Client: The target is an ACT domain-containing protein from Fictibacillus: MFNYRLREQFLFAASDETIACMFSALADKGGNITAFEQTRAAGNRTFLNTVRLVSGKAEGENSDDLRTLKKILKKLGVYYKQKTVIQFIFTPGVAGQISAVYNLLWCRMTINAVYIGEDNILYMDVSNIEKAQRILSNPNSKPCHKNAE

The starting minibinder is: SVEEKSRQALADLLVVLETFAAYDDGKDEDVIEFSNSGFLPENGSIALVKKALRKEYSELGNYGITIDEEKGTIRIEKKSLAAMIERLRELLK

A model of the two together, with the target as the first chain:
């Protein structure tokens, strides 16, 4: 059984300049973000990055955090998807916790992304949040198995 | 060249489509709509995508993509998303 929270991820595509403008606007309005991942497609033939962002503080977001981010993204013309993701609350100094949660989920759903935010907190974007919650809340959940020969 | 800029604009379109294709968020919309500022940088205008769809990439029009120059938007049917992504990857490799 693992301690976790559900958080709101914002997924979008944006240029370097648009992302810089977003950060400036967040700073001006005191908007909190606690996790951010930016990747660029292989071959580097595009001006766009894929961004995953979690609003609010590590402890949680409020309606002001969500509203502020949505307003900024809308003003910048950014089309985004808001999706619930898993925030893992690990015990400090205990080894193997990432491996343990990963081995509960990888054979049972798609793990779309894994990233780290503020305070080394882990976030997972998974294909089935309800199933993930059942697995993580059950202390008897079996770890995944390697493929049979 | 104009062809290189058209390929760049379509590569940007591909990133947008790939970003959202993995997330089936239900049935709330049959169409994804993009603004020029949202996914086509200033130099990768909607005009370049439209030109590409009329010329060397005209087959991509068969996937239900439409361009509204008045609004400055591009729309695509969600049902065609996977097929268009696959075809774009092949054309742009």
């Amino acid at each position: 059984m693992f301690n976790y929270r559900l958080r709101e991820q914002f997924l979008f595509a944006a240029s370097d300049e648009t992302i810089a403008c977003m950060f400036s606007a967040l700073a001006d309005k005191g908007g909190n973000i606690t996790a951010f991942e930016q990747t660029r497609a292989a071959g580097n033939r595009t001006f766009l990055n894929t961004v995953r962002l979690v609003s609010g503080k590590a402890e949680g977001e409020n309606s002001d955090d969500l509203r502020t981010l949505k307003k900024i993204l809308k003003k910048l013309g950014v089309y985004y998807k808001q999706k619930t993701v898993i925030q893992f609350i690990f015990t400090p100094g205990v080894a193997g916790q990432i491996s343990a949660v990963y081995n509960l989920l990888w054979c049972r759903m798609t793990i779309n992304a894994v990233y780290i935010g503020e305070d080394n907190i882990l976030y997972m974007d998974v294909s089935n949040i309800e199933k993930a919650q059942r697995i993580l809340s059950n202390p008897n959940s079996k770890p995944c198995h390697k493929n049979a020969e | 060249s104009v062809e290189e800029k058209s390929r760049q604009a379509l590569a940007d379109l591909l990133v947008v489509l790939e970003t959202f294709a993995a997330y089936d968020d239900g049935k709330d919309e049959d169409v994804i709509e993009f603004s020029n500022s949202g996914f086509l940088p200033e130099n990768g205008s909607i005009a370049l995508v439209k030109k590409a769809l009329r010329k060397e990439y005209s087959e991509l029009g068969n996937y239900g993509i439409t361009i509204d120059e008045e609004k400055g938007t591009i729309r695509i049917e969600k049902k065609s998303l996977a097929a268009m992504i696959e075809r774009l990857r092949e054309l742009l490799k």

Every structure here is computed rather than measured, so each effect on binding is a prediction.

Binder Ser45, in helix 2, has no stable target contact. Sort Ser45Glu into one of three bins: stronger predicted binder, weaker, or no change.

Consultant: Weaker predicted binder, so the starting design remains the current lead. The variant has no reliable pose, leaving the loss unexplained.

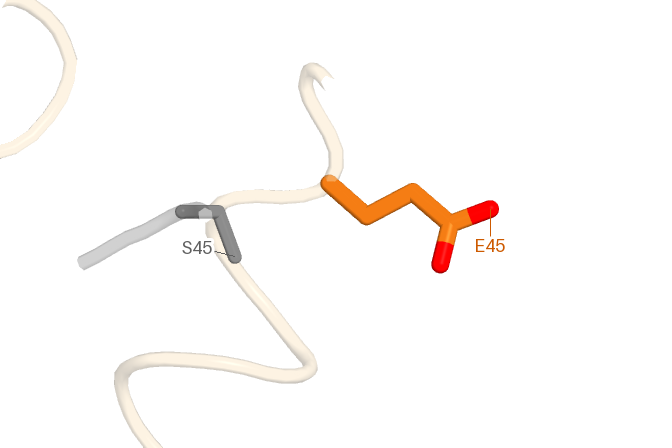
Ser45Glu on the earlier pose, old side chain gray and new orange, with no target residue (blue in other close-ups) near enough to draw. In every panel, a dashed line is a polar contact in that particular model; the text goes by what most predictions agree on, which may be fewer bonds.

Client: Binder Gln8 touches target Arg45 and Phe47 and hydrogen-bonds to Arg45's backbone. Binder Phe39 grazes target Leu48, while binder Lys50 has no regular partner. Might Gln8His, Phe39Asp and Lys50Arg together be expected to bind more poorly?

Consultant: No; this variant should bind better, and becomes the current lead. His8 keeps those contacts, while Asp39 and Arg50 make no lasting ones. The binder shifts and its Asp30 gains a salt bridge to target Lys81, which may help, though no single mutation can take credit.

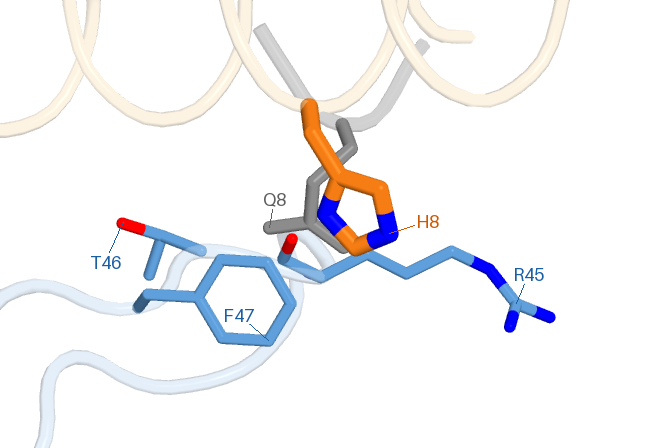
Gln8His with target Arg45, Thr46 and Phe47.

Client: Binder Asp12 hydrogen-bonds to target Thr46 and Phe47's backbone, Thr19 rests against target Leu11 and Phe12, and Pro41 against target Leu76. We are deciding what to keep: should Asp12Met, Thr19Met and Pro41His bind worse than the current lead?

Consultant: Yes, worse is predicted, so they are dropped. Met19 adds contact with target Thr50, but His41 disengages and the pose moves. Met12 cannot make aspartate's hydrogen bonds, a plausible cost.

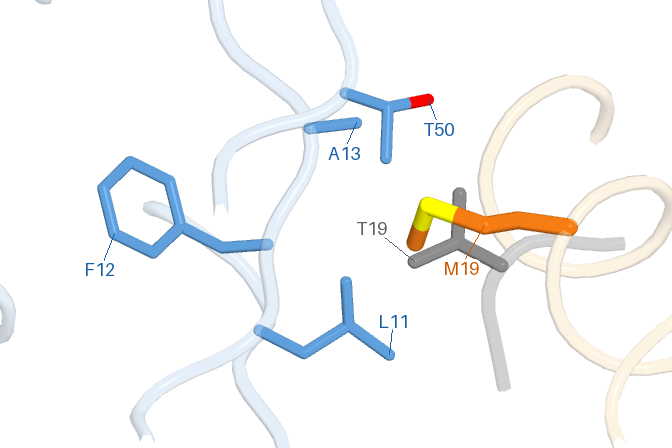
Thr19Met with target Leu11, Phe12, Ala13 and Thr50.

Client: Binder Val16 brushes target Ala13 and Leu48, Asp30 engages target Tyr79 and Lys81, and Ser37 has no stable contact. What's the likely effect of Val16Tyr, Asp30Glu and Ser37Trp?

Consultant: Likely a loss in predicted binding; the current lead stays. Tyr16 reaches target Tyr79, but Glu30 loses the hydrogen bond to that tyrosine and the salt bridge to Lys81. The same charge on a longer arm may fit poorly, although binder helix 2 also loses hydrogen bonds to the target.

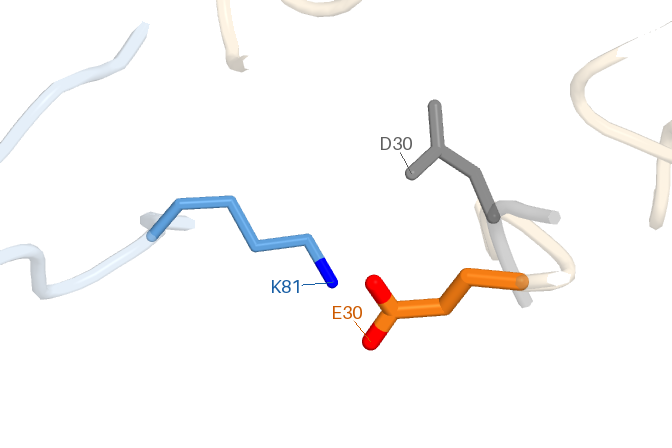
Asp30Glu with target Lys81, the old binder laid onto the new pose.

Client: Binder His8 contacts target Arg45 and Phe47, Gly44 skims target Leu76 and Gly77, and Met84 has no regular partner. Up, down, or flat: predicted binding after His8Gln, Gly44Tyr and Met84Val?

Consultant: Far down, with no dependable pose, so none is kept. The starting design accommodates Gln8, which points suspicion elsewhere: tyrosine may crowd the glycine's loop, or Val84 may disturb helix 3.

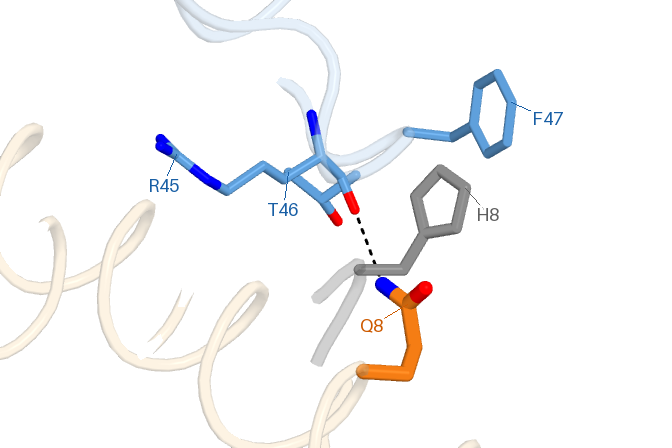
His8Gln with target Arg45, Thr46 and Phe47.

Client: From those same His8 and Gly44 contacts, choose one label for His8Glu with Gly44Phe: beneficial, detrimental, or neutral.

Consultant: Strongly detrimental in the prediction, and discarded. Again the binder cannot be placed reliably. Both variants with an aromatic residue at 44 fare badly, suggesting this loop needs glycine's smallness or flexibility, though neither isolates it.

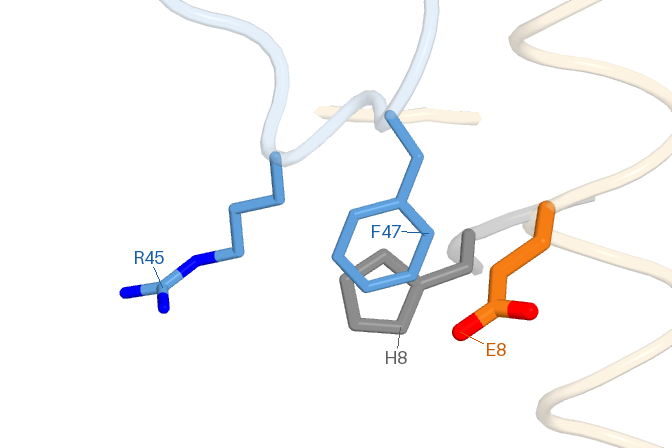
His8Glu on the earlier pose, with target Arg45 and Phe47.

Client: Binder Phe20 lies against target Tyr79 through Lys81, Tyr23 against target Leu11, Lys83 and Asn112, and Ile46 against target Gly77 through Tyr79. Which bin for Phe20Gln, Tyr23Glu and Ile46Val: stronger, weaker, or unchanged?

Consultant: A much weaker predicted binder, so the current lead holds. No trustworthy pose emerges. Removing two rings and trimming isoleucine probably sacrifices too much hydrophobic packing, but the effects cannot be separated.

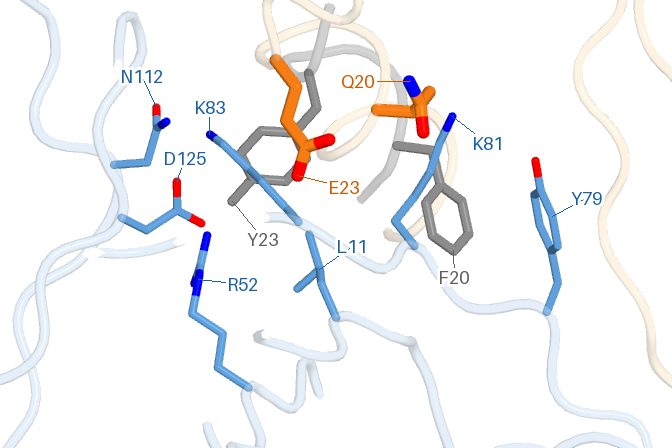
Tyr23Glu and Phe20Gln on the earlier pose, with target Leu11, Arg52, Tyr79, Lys81, Lys83, Asn112 and Asp125.

Client: With binder Tyr23 still against target Leu11, Lys83 and Asn112, might Tyr23Asp alone be expected to bind more poorly?

Consultant: No; it should bind better, and becomes the current lead. Asp23 forms salt bridges with target Arg52, Lys81 and Lys83, and neighboring binder Asp24 gains hydrogen bonds. Matching this positive cluster apparently outweighs the nearby negative charge of target Asp125 and some lost helix 1 contacts.

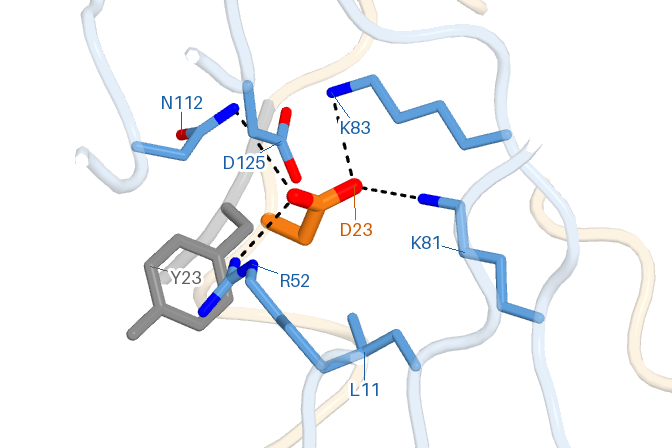
Tyr23Asp with target Leu11, Arg52, Lys81, Lys83, Asn112 and Asp125, the old binder laid onto the new pose.

Client: Binder Glu4 has no lasting target contact. Should Glu4Asp bind worse than the current lead?

Consultant: No, about the same is expected, and it is not adopted. Asp4 also stays out of the interface and preserves the charge, which probably explains it.

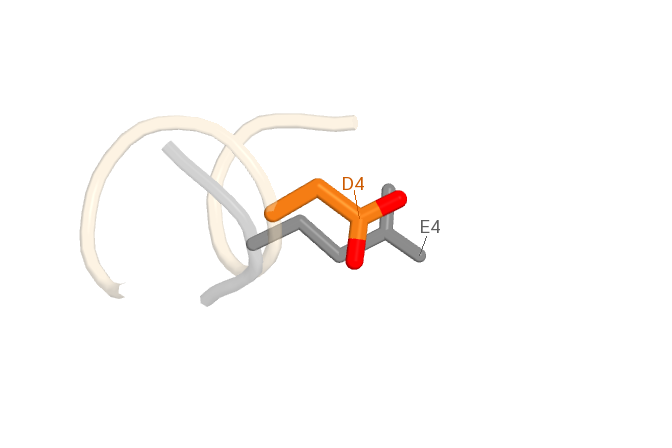
Glu4Asp, with no target residue near enough to draw.

Client: Neither Ser45 nor Tyr57 of the binder consistently touches the target. What's the likely effect of Ser45Glu with Tyr57Leu?

Consultant: Likely a gain in predicted binding, and both join the current lead. Glu45 hydrogen-bonds to target Ser15 and Thr18, while Leu57 stays off the target. Ser45Glu alone hurts the starting design, so glutamate's reach may pay only alongside Leu57 or the mutations adopted since.

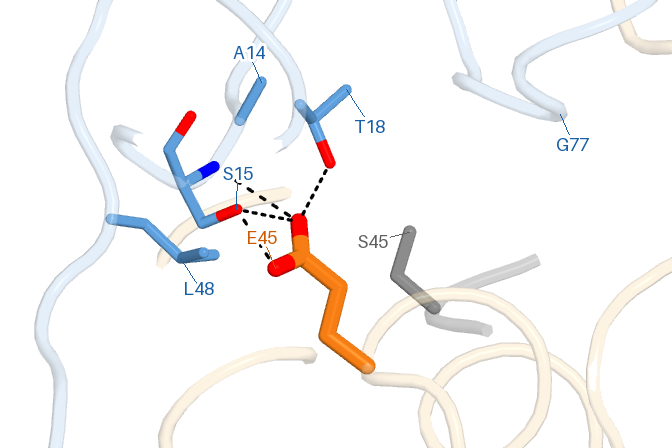
Ser45Glu with target Ala14, Ser15, Thr18, Leu48 and Gly77.

Client: Binder Phe20 now sits against target Leu11 and Tyr79 through Lys81, and binder Arg50 also meets Tyr79. Up, down, or flat: predicted binding after Phe20His and Arg50Lys?

Consultant: Sharply down; neither is kept. His20 only grazes target Lys81, Lys50 loses contact, and the binder shifts. A smaller, more polar ring probably cannot replace phenylalanine as a hydrophobic anchor, though Lys50 may contribute.

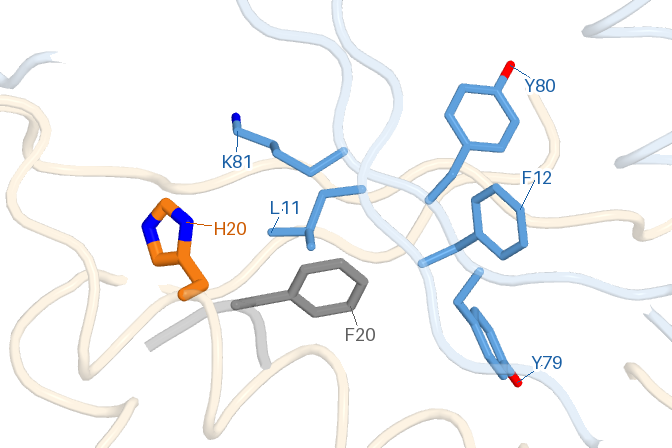
Phe20His with target Leu11, Phe12, Tyr79, Tyr80 and Lys81.

Client: Binder Asp25 forms a salt bridge with target Lys81, Ser35 touches target Lys74, and Leu53 touches target Tyr79. Label Asp25Tyr, Ser35Glu and Leu53Met together: beneficial, detrimental, or neutral.

Consultant: Predicted to be highly detrimental, so the current lead stands. Glu35 gains a salt bridge to target Lys74, and Met53 retains the Tyr79 contact. But target Lys81 loses its bridges to binder positions 23 and 25, which plausibly costs more.

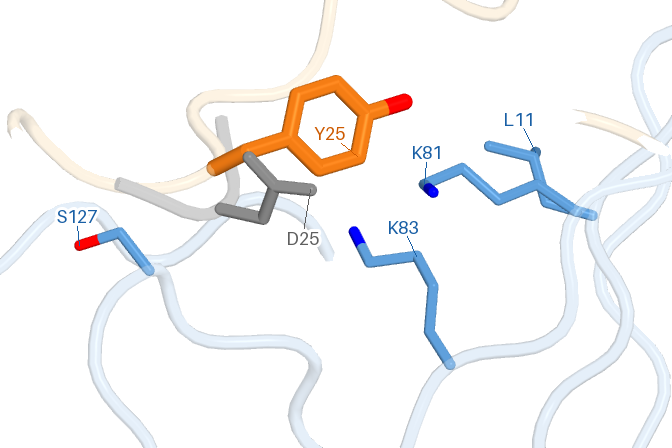
Asp25Tyr with target Leu11, Lys81, Lys83 and Ser127.

Client: Binder Val16 now leans on target Tyr79. Sort Val16Ile: stronger, weaker, or no change.

Consultant: No change in predicted binding, so valine stays. Ile16 meets target Leu48 instead, apparently an even exchange of hydrophobic contacts.

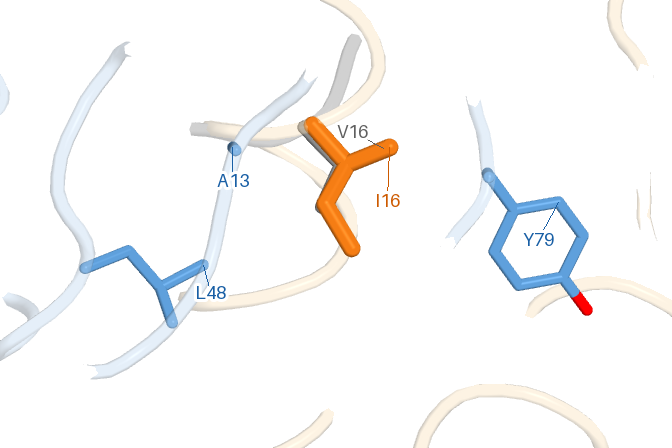
Val16Ile with target Ala13, Leu48 and Tyr79.

Client: Binder His8 hydrogen-bonds to target Arg45's backbone, Asp24 to target Thr110, and Lys78 lies near the like-charged target Lys81. Might His8Asn, Asp24Ala and Lys78His be expected to bind more poorly?

Consultant: Yes, poorer binding is expected, and they are set aside. Asn8 and His78 make no stable contacts. Ala24 keeps its backbone hydrogen bonds but loses the one to Thr110 and contact with target Ser127, perhaps outweighing any relief from repulsion.

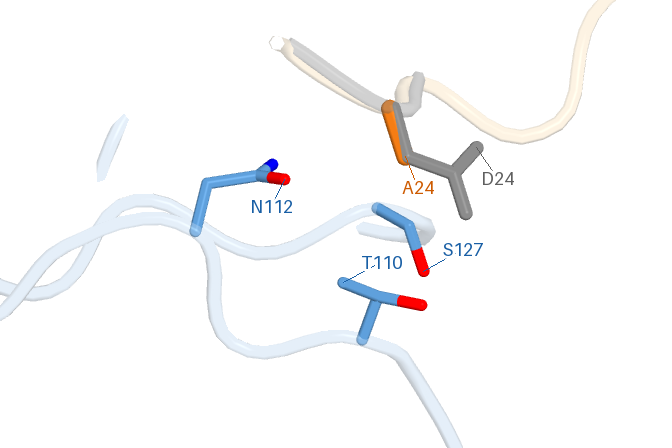
Asp24Ala with target Thr110, Asn112 and Ser127.

Client: Binder His8 retains that bond to target Arg45 and touches target Phe47. Should His8Glu alone bind worse than the current lead?

Consultant: No, about the same is predicted, and His8 stays. Glu8 merely brushes Arg45, so histidine's contacts seem dispensable here. That adds suspicion to Gly44Phe in the earlier pairing, although the background differs.

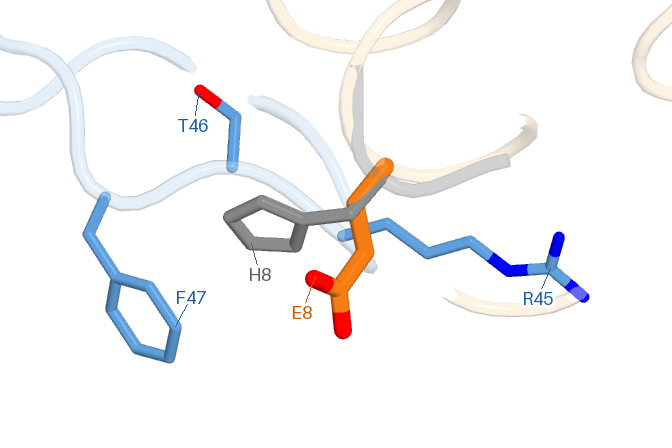
His8Glu with target Arg45, Thr46 and Phe47.

Client: Which design comes out best overall?

Consultant: The current lead, carrying Gln8His, Tyr23Asp, Phe39Asp, Ser45Glu, Lys50Arg and Tyr57Leu. It is predicted to bind far better than the start, with a confidently modeled interface: SVEEKSRHALADLLVVLETFAADDDGKDEDVIEFSNSGDLPENGEIALVRKALRKELSELGNYGITIDEEKGTIRIEKKSLAAMIERLRELLK

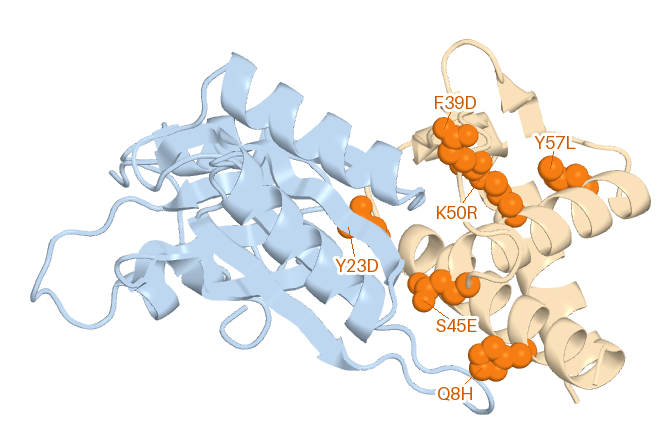
The final complex, target pale blue and binder pale orange, with side chains that differ from the start as orange spheres.

Client: What does this target want from a binder?

Consultant: The predictions favor an acidic loop at binder positions 23 to 25. Asp23, facing target Arg52, Lys81 and Lys83, is the only isolated gain. Binder Asp25 and Asp30 also pair with Lys81, and Asp24 hydrogen-bonds to target Thr110.

They also favor hydrophobic packing around target Tyr79 from binder Phe20, supported by Val16, Ile32, Phe34 and Leu53. Hydrogen bonds complete the site, from binder Asp12 to target Thr46 and, in this background, from binder Glu45 to target Ser15 and Thr18.

Binder positions 4, 8 and 16 tolerate some change. Judging from combined mutations, the predictions disfavor aromatic residues at 44, polar replacements for Phe20, and giving up the aspartates at 12, 24, 25 or 30.